Biochemist: The target is an SH3 domain-containing protein from Pseudomonadaceae, possibly just one domain of it: MSISKSLLIAVLFFSTTCKAQCNLVNDEKISNPIKISESLYVVFGKAQLPEEGPSEENYQITLSTYNCITKKLIEFDRLHYLANPGRIAGATFINNPSKNGELLFIIQATEISNTATGVNYSSDYYNVRAYRKHNLEFNLENAQTNFFGAGGDIYDEKENTTTYHFPYKDIATIKKIITTRDYFDLVSGKTIKKEILQKTHLHAEPLESKSTNKYLVEGDLIELSDQTSGWCLAGYKNPRHGLIQGWINCQDIKNLFNN

The starting minibinder is: MKKLTEKEQKEFLKKLLKLYLKRNGIDKKEFTEEELDYIIDIGLIALEEVMKYGSKGISMIEEKLFIVFDGVVEKIKKKRK

The two are predicted to dock like this:
């Protein structure tokens, strides 16, 4: 009887000690904390916005480090507020020193209204942020953040179809992209050579609404110099019209990000 | 590129809000001054964050801010009912 009571107490103490050490100040209704190391976590919180609305959604989602040794909580960013705080659609820490280094990816998804934007979204609006870890701090990494970008799927009523798909909605997609040679070349500022898969219109800006009357067709050879949000900045030498440059839907490019 | 002061940011947002209202056929007089200030204050938060990430053109900034304006205007209209 005494031995069994002593064993039970030891098991309970061991279990509670192991669990309690690093789970402070995270808002688990927003997302689970992200383990960076044994003593460092990224945690989620709320930052109050100006008090004007009756909605309990008048906040920004915050990102902070929590150091389990020092007990310091240090906010390093606040996520977009697009008339509501949105949600965390995905989050991951990548530790790959030979390729990516130490990167934190956060995907925010926000439900938006179609009424007055003039854009018929058929998905949430996604924002991807990338942060590079240096020691115990995270700093926004502009190159990767701009590469993955932001957007949502767009339905075109005249074509009766979705004409643009935002590609970076989940962590699995990001993990695949960051292993490809095309990704590393583009984020480092190199151009890459590709072939057009199917007819695609050039856009003046990396937006579905900015289509022009210029287009490329299957088999056209192009140079890509930039990518954001699934839009690719393409250059095409036309023998009769000279250099043609514009943004095209990356889906219309053969063998992109397939290394 | 060049950082804007808060005053310059508010002037930009007021111009952009005017464009938004015009494109959507909304009369500015449908809103109180307090409601217009609220729309601008929320727009300031969004503008600062859009500027952090760099823009591939003015229309990307406009798209994100129009999403914000539309959401705040919808909240204001729902509160009136």
């Amino acid at each position: 009887m005494s031995i069994s009571k002593s064993l039970l107490i030891a098991v309970l103490f061991f279990s509670t000690t192991c669990k309690a050490q690093c789970n402070l100040v995270n808002d688990e209704k927003i997302s689970n904390p992200i383990k960076i190391s044994e003593s460092l976590y990224v945690v989620f919180g709320k930052a109050q916005l100006p008090e004007e609305g009756p909605s309990e959604e008048n906040y920004q989602i915050t990102l902070s480090t929590y150091n389990c040794i020092t007990k310091k909580l240090i906010e390093f960013d606040r996520l977009h507020y697009l008339a509501n705080p949105g949600r965390i659609a995905g989050a991951t820490f990548i530790n790959n020193p030979s390729k990516n280094g130490e990167l934190l990816f956060i995907i925010q998804a926000t439900e938006i209204s179609n009424t007055a934007t003039g854009v018929n979204y058929s998905s949430d609006y996604y924002n991807v942020r990338a942060y590079r870890k240096h020691n115990l701090e995270f700093n926004l990494e502009n190159a990767q953040t701009n590469f993955f970008g932001a957007g949502g799927d767009i339905y075109d009523e005249k074509e009766n179809t979705t004409t643009y798909h935002f590609p970076y909605k989940d962590i699995a997609t990001i993990k695949k992209i960051i292993t490809t040679r095309d990704y590393f070349d583009l984020v480092s500022g190199k151009t890459i050579k590709k072939e057009i898969l199917q007819k695609t219109h050039l856009h003046a800006e990396p937006l579905e609404s900015k289509s022009t009357n210029k287009y490329l067709v299957e088999g056209d050879l192009i140079e890509l110099s930039d990518q954001t949000s699934g839009w690719c900045l393409a250059g095409y030498k036309n023998p009769r019209h000279g250099l043609i440059q514009g943004w095209i839907n990356c889906q219309d490019i053969k063998n992109l990000f397939n290394n | 590129m060049k950082k804007l002061t808060e005053k310059e940011q508010k002037e930009f947002l007021k111009k952009l809000l005017k464009l938004y209202l015009k494109r959507n056929g909304i009369d500015k007089k449908e809103f109180t001054e307090e409601e217009l200030d609220y729309i601008i204050d929320i727009g300031l938060i969004a503008l600062e964050e859009v500027m952090k990430y760099g823009s591939k053109g003015i229309s990307m900034i406009e798209e994100k801010l129009f999403i914000v304006f539309d959401g705040v205007v919808e909240k204001i209209k729902k509160k009136r009912k």

All structures and outcomes here are computed rather than measured, with each mutation's effect inferred from how a predictive model rates the interface.

What happens with Glu49Asn and Val68Thr in the binder?

Structural biologist: Predicted binding is improved, and this becomes the working design. In helix 2, Glu49 forms a salt bridge with the target's Arg129 and hydrogen-bonds to His80. The shorter, neutral Asn49 hydrogen-bonds to both and to the Arg78 backbone. In helix 3, Thr68 only grazes the target's Leu82, against which valine packs. Neither mutation can be credited alone.

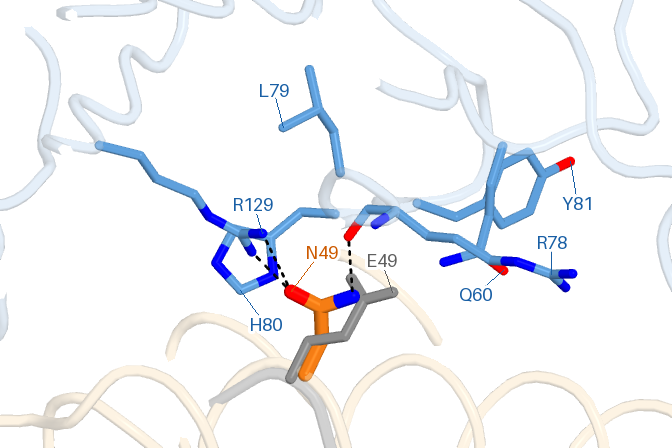
Glu49Asn near the target's Arg78, His80 and Arg129, with the old side chain gray, the new one orange and target residues blue. Throughout, dashed lines are the polar contacts of just the one model drawn; the text follows the consensus of the predictions, so the two can differ.

Biochemist: And Ile42Trp, in helix 2?

Structural biologist: It is a much poorer predicted binder. Ile42 rests against the target's Tyr81, and tryptophan keeps that contact while reaching the target's Leu49. The contacts don't explain the drop, though the large ring may be hard to accommodate.

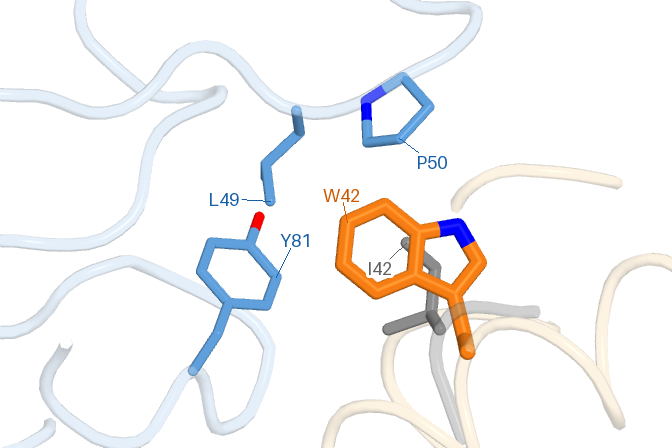
Ile42Trp beside the target's Leu49, Pro50 and Tyr81.

Biochemist: What about Asn49Trp with Lys75Leu?

Structural biologist: The pair underperforms in silico. Trp49 lies against the target's Asp77, Arg78 and His80 without asparagine's hydrogen bonds. In helix 3, Leu75 packs against the target's Ser55 and Ala83 but gives up lysine's hydrogen bonds to Asn58, Tyr81 and the Ala83 backbone. Either loss of polar bonding could be responsible.

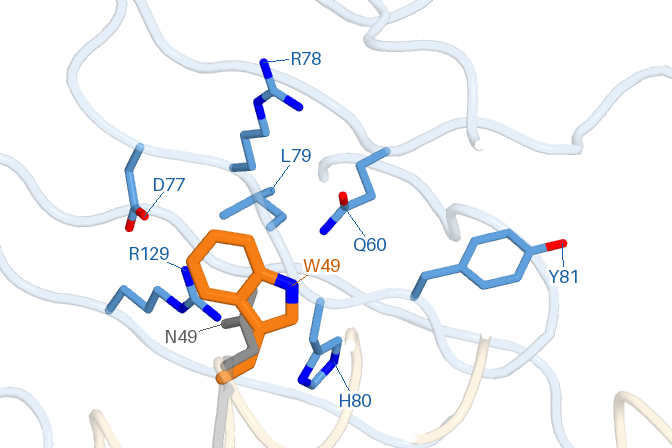
Asn49Trp among the target's Asp77, Arg78, His80 and Arg129.

Biochemist: How does Gly57Ser fare, in the loop between helices 2 and 3?

Structural biologist: It is predicted to be advantageous and joins the working design. Glycine hardly reaches the target's Glu205, whereas serine packs against it and forms a hydrogen bond, plausibly because a small hydroxyl suits that carboxylate. Elsewhere, the binder's Lys52 and Tyr53 gain hydrogen bonds to the target's Arg78 backbone and His80 respectively, while its Ser59 loses one to Lys210.

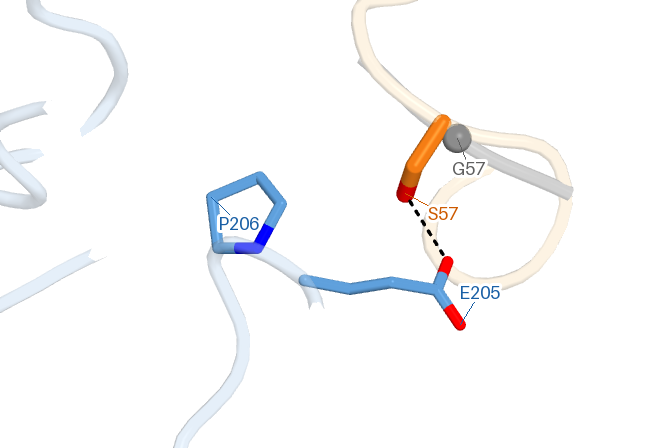
Gly57Ser next to the target's Glu205 and Pro206.

Biochemist: Suppose Lys56 and Ile67 both become tyrosine?

Structural biologist: Predicted binding is sharply reduced. In the loop, Lys56Tyr removes a salt bridge with the target's Asp226 and leaves little contact. In helix 3, Ile67Tyr retains packing with the target's Leu82, Ile112, Tyr121 and Tyr125, adding contact with Thr117 and a hydrogen bond to Tyr121. The lost charge pair or the added bulk might be the cause.

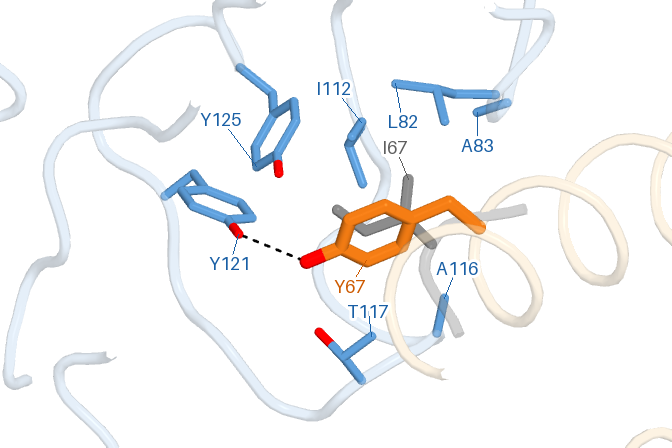
Ile67Tyr among the target's Leu82, Ile112, Tyr121 and Tyr125.

Biochemist: What does Tyr53His do, at the end of helix 2?

Structural biologist: It gives a poorer predicted binder. Tyr53 hydrogen-bonds to the target's His80, packs against Leu140 and Thr145, and bonds to Asn146 through its backbone. Histidine stays against Leu140 but bonds to Asp77 and Arg129 instead. Those new partners apparently don't make up for the old ones.

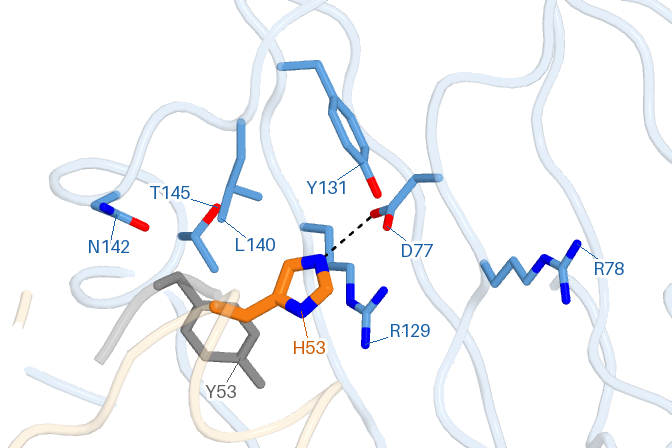
Tyr53His near the target's Asp77, Arg129, Leu140 and Thr145.

Biochemist: And Met60Tyr, in helix 3?

Structural biologist: That is predicted to be severely damaging. Methionine nestles against the target's Pro206 and Leu207, while tyrosine merely brushes Tyr125, Ala150 and Leu207. Some helix 2 contacts disappear too. A rigid ring probably cannot settle where the flexible, nonpolar chain does.

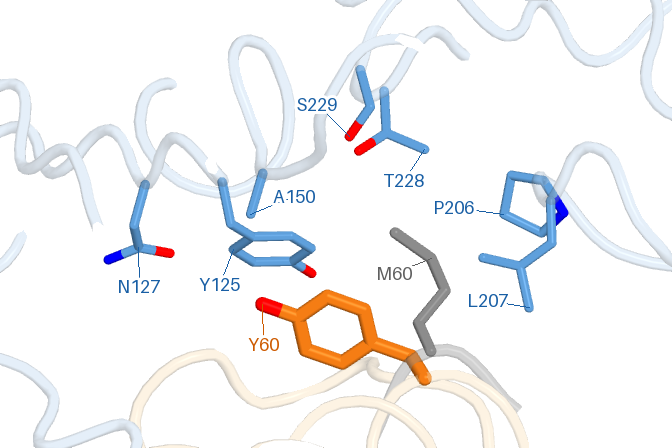
Met60Tyr near the target's Tyr125, Ala150, Pro206 and Leu207.

Biochemist: How about Ser57Asp together with Lys79Leu?

Structural biologist: This variant underperforms badly in silico. Asp57 replaces serine's hydrogen bond to the target's Glu205 with a negative charge close to that same carboxylate. The binder's position 79, in helix 3, has no stable contact as either residue here. Repulsion is the likelier explanation, although the mutations aren't separated.

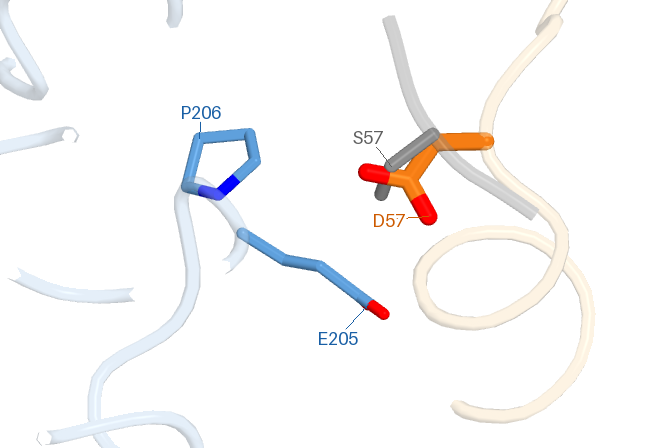
Ser57Asp beside the target's Glu205 and Pro206.

Biochemist: What comes of Asn24Leu plus Met60Phe?

Structural biologist: Predicted binding is reduced. In helix 1, Leu24 packs against the target's Thr115 and Ala116, which asparagine only skims. Phe60, however, leaves the target's Pro206 and Leu207 for Ala150. That resembles the trouble with tyrosine at this position, but the leucine's own effect is unknown.

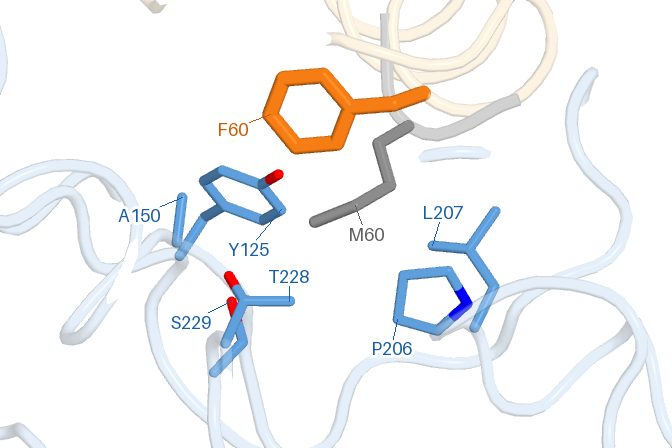
Met60Phe near the target's Ala150, Pro206 and Leu207.

Biochemist: And Tyr53Leu with Ser59Gln?

Structural biologist: Together they are predicted to be damaging. Leu53 keeps contact with the target's Leu140 and the backbone bond to Asn146, but loses His80 and Thr145. Early in helix 3, Gln59 lies against the target's Glu205 without serine's side-chain and backbone hydrogen bonds. Both sites shed polar interactions, so either could matter.

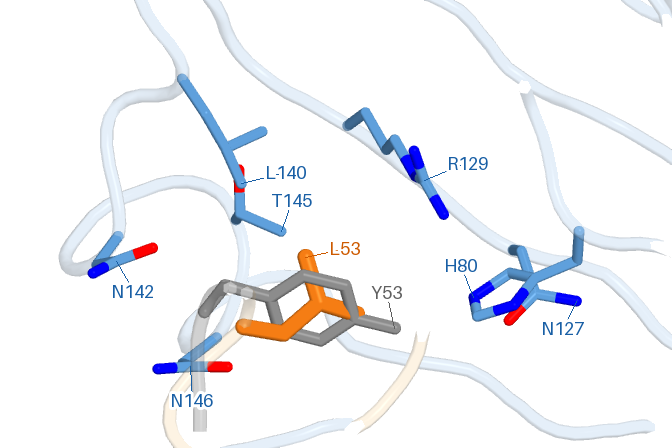
Tyr53Leu near the target's His80, Leu140, Thr145 and Asn146.

Biochemist: What is the result for Lys52Tyr, in helix 2?

Structural biologist: It is a far poorer predicted binder. Lys52 makes a salt bridge with the target's Asp77 and a hydrogen bond to the Arg78 backbone, despite sitting near the positive Arg129. Tyrosine loses both and only grazes Leu140, and the binder's Asn49 and Tyr53 lose hydrogen bonds as well. The lysine seems to anchor this stretch of helix.

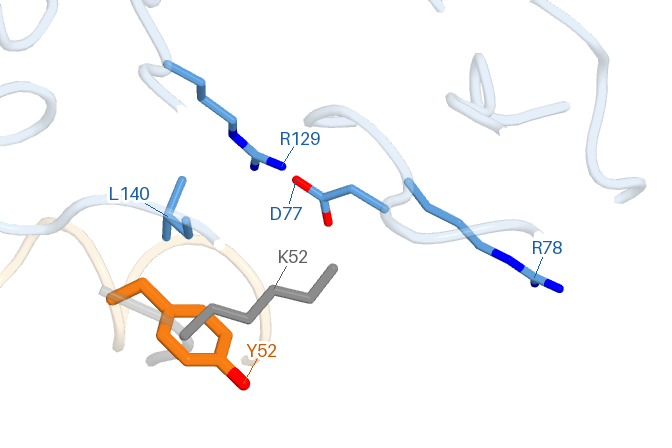
Lys52Tyr near the target's Asp77, Arg78, Arg129 and Leu140.

Biochemist: What about Tyr53Asp?

Structural biologist: It outperforms the working design in silico and takes its place. Aspartate preserves tyrosine's contacts with the target's His80, Thr145 and Asn146, adding a salt bridge to Arg129 and a backbone hydrogen bond to Asn142. The binder's Lys52 takes over the packing against Leu140, although Asn49 loses its bonds to the target's Arg78 and Leu79 backbone. A short acid probably suits the site by pairing with the arginine while still reaching His80.

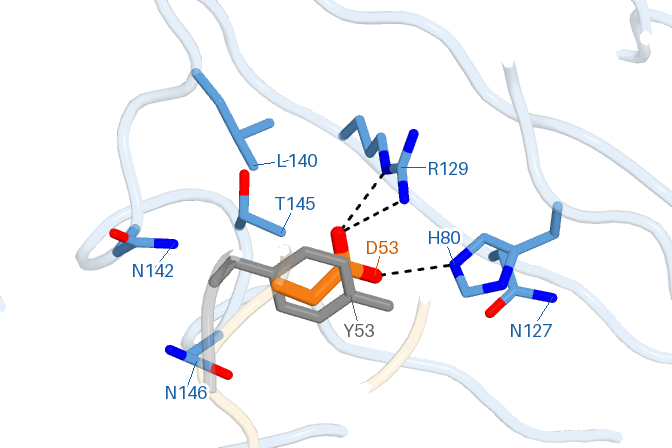
Tyr53Asp among the target's His80, Arg129, Asn142 and Asn146.

Biochemist: How do Arg23Glu and Glu74Pro turn out?

Structural biologist: They are predicted to be highly damaging. Beforehand, Arg23 in helix 1 and Glu74 in helix 3 just skim the target's Thr117 and Ser113, respectively. The variant has no reliable modelled placement, so its contacts can't be read. Proline may disrupt helix 3, since it cannot donate a backbone hydrogen bond, but the charge reversal could also contribute.

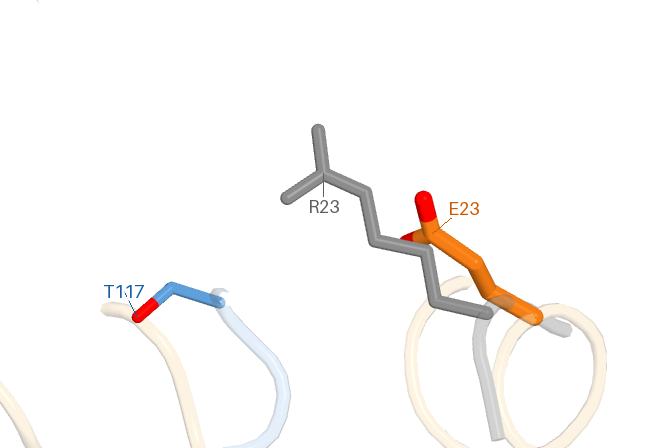
Arg23Glu near the target's Thr117, with the variant overlaid on the earlier design's pose.

Biochemist: And Gly43Ala, in helix 2?

Structural biologist: Predicted binding is essentially unchanged. Neither residue makes lasting contact with the target, which may be why the extra methyl group is tolerated. The working design keeps glycine.

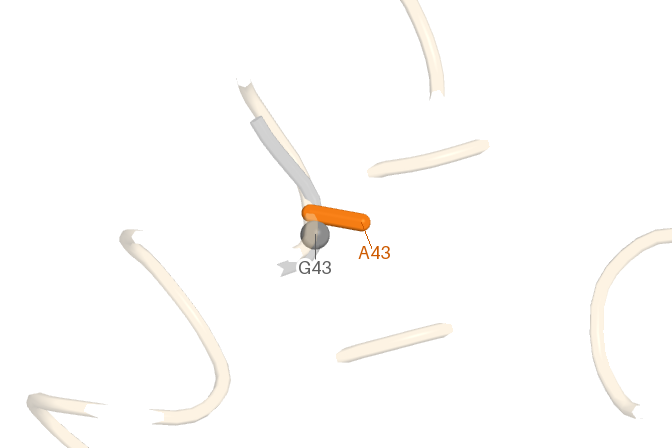
Gly43Ala, with no target residue close enough to be drawn.

Biochemist: What does Met60Lys give?

Structural biologist: It underperforms in silico. Lysine still lies against the target's Leu207 and hydrogen-bonds to the Ala150 backbone, but loses Pro206, while the binder's Ile67 slips off the target's Tyr121. Every replacement at position 60 gives up Pro206, suggesting that methionine's fit against both nonpolar residues matters.

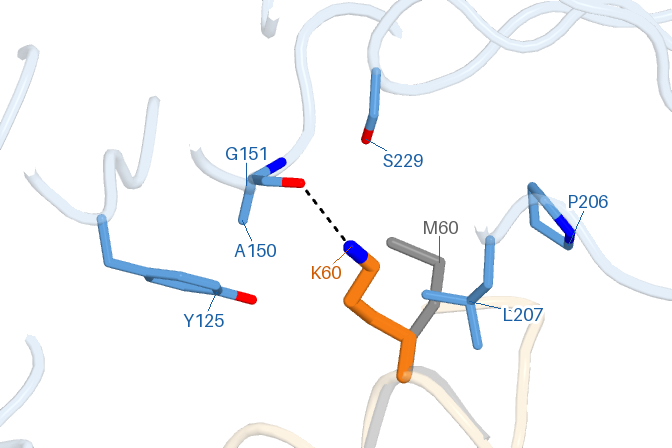
Met60Lys near the target's Ala150, Pro206 and Leu207.

Biochemist: How about Asn49His?

Structural biologist: Predicted binding is reduced. Asn49 now hydrogen-bonds to the target's Arg129 through both side chain and backbone. Histidine keeps the His80 packing but bonds instead to the target's backbone at Arg78 and Leu79. Tryptophan also lacks the Arg129 link, so that link may be what distinguishes asparagine from the rings.

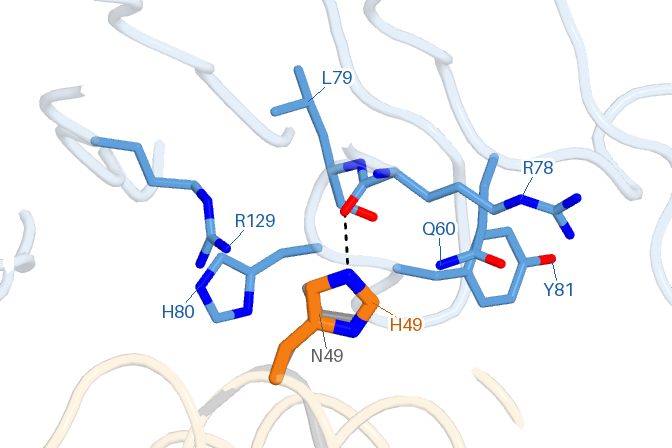
Asn49His among the target's Arg78, Leu79, His80 and Arg129.

Biochemist: And Asp53Ser with Gly54Ser?

Structural biologist: The combination is a poorer predicted binder. Ser53 loses the salt bridge to the target's Arg129 and the hydrogen bonds to His80, Asn142 and Asn146. In the adjoining loop, Ser54 lacks glycine's backbone bond to Asn146. The missing charge is a plausible cause, but glycine's backbone freedom may count too.

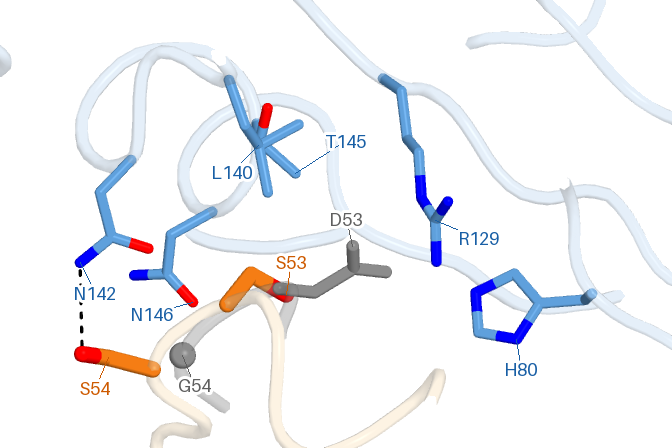
Asp53Ser and Gly54Ser near the target's His80, Arg129, Asn142 and Asn146.

Biochemist: What happens with Lys64Leu, in helix 3?

Structural biologist: It is predicted to be damaging. Both residues pack against the target's Tyr125, but only lysine hydrogen-bonds to Asn127. Backbone bonds from the binder's Lys52 and Asp53 to Asn142, and from Ser59 to Glu205, also vanish. The site seems to need a polar tip as well as a hydrocarbon stem.

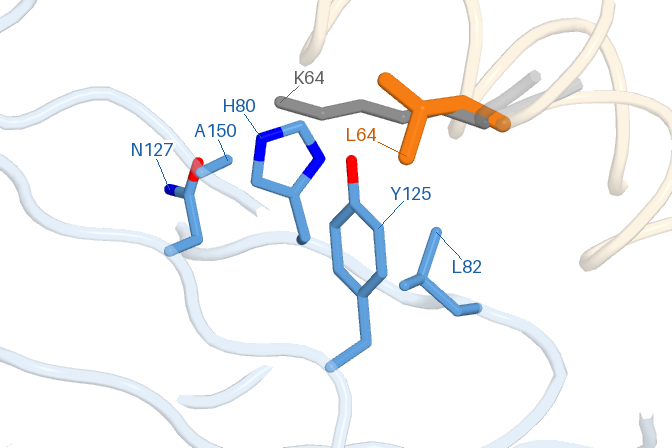
Lys64Leu beside the target's Tyr125 and Asn127.

Biochemist: Which design comes out best overall?

Structural biologist: The one carrying Glu49Asn, Tyr53Asp, Gly57Ser and Val68Thr. It is a far better predicted binder than the starting design, with a confidently modelled interface. Its sequence is: MKKLTEKEQKEFLKKLLKLYLKRNGIDKKEFTEEELDYIIDIGLIALENVMKDGSKSISMIEEKLFITFDGVVEKIKKKRK

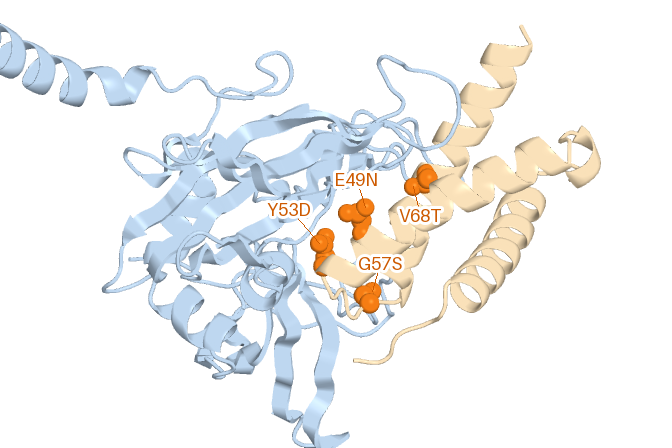
The final complex, with the target pale blue, the binder pale orange and side chains that differ from the start as orange spheres.

Biochemist: So what does this target want from a binder?

Structural biologist: The predictions favor a polar cluster on the binder's helix 2: a small amide at 49 for the target's His80 and Arg129, a positive residue at 52 for Asp77, and a short acid at 53 for Arg129 and His80. The binder's Gly54 adds a backbone bond to Asn146, and small hydroxyls at 57 and 59 suit the target's Glu205.

Along helix 3, they favor flexible, nonpolar methionine at 60 against the target's Pro206 and Leu207, and lysine at 64 spanning Tyr125 and Asn127. The binder's Ile42 against Tyr81, Ile67 against Ile112, Tyr121 and Tyr125, and Lys75 bonding to Glu57, Tyr81 and Ala83 also support the modelled interface.

They disfavor aromatic replacements at binder positions 42, 49, 52 and 60, a charge at 60, and leucine at 64. On the weaker evidence of paired mutations, they also argue against an acid facing the target's Glu205, removing the binder's Lys56, and proline within helix 3.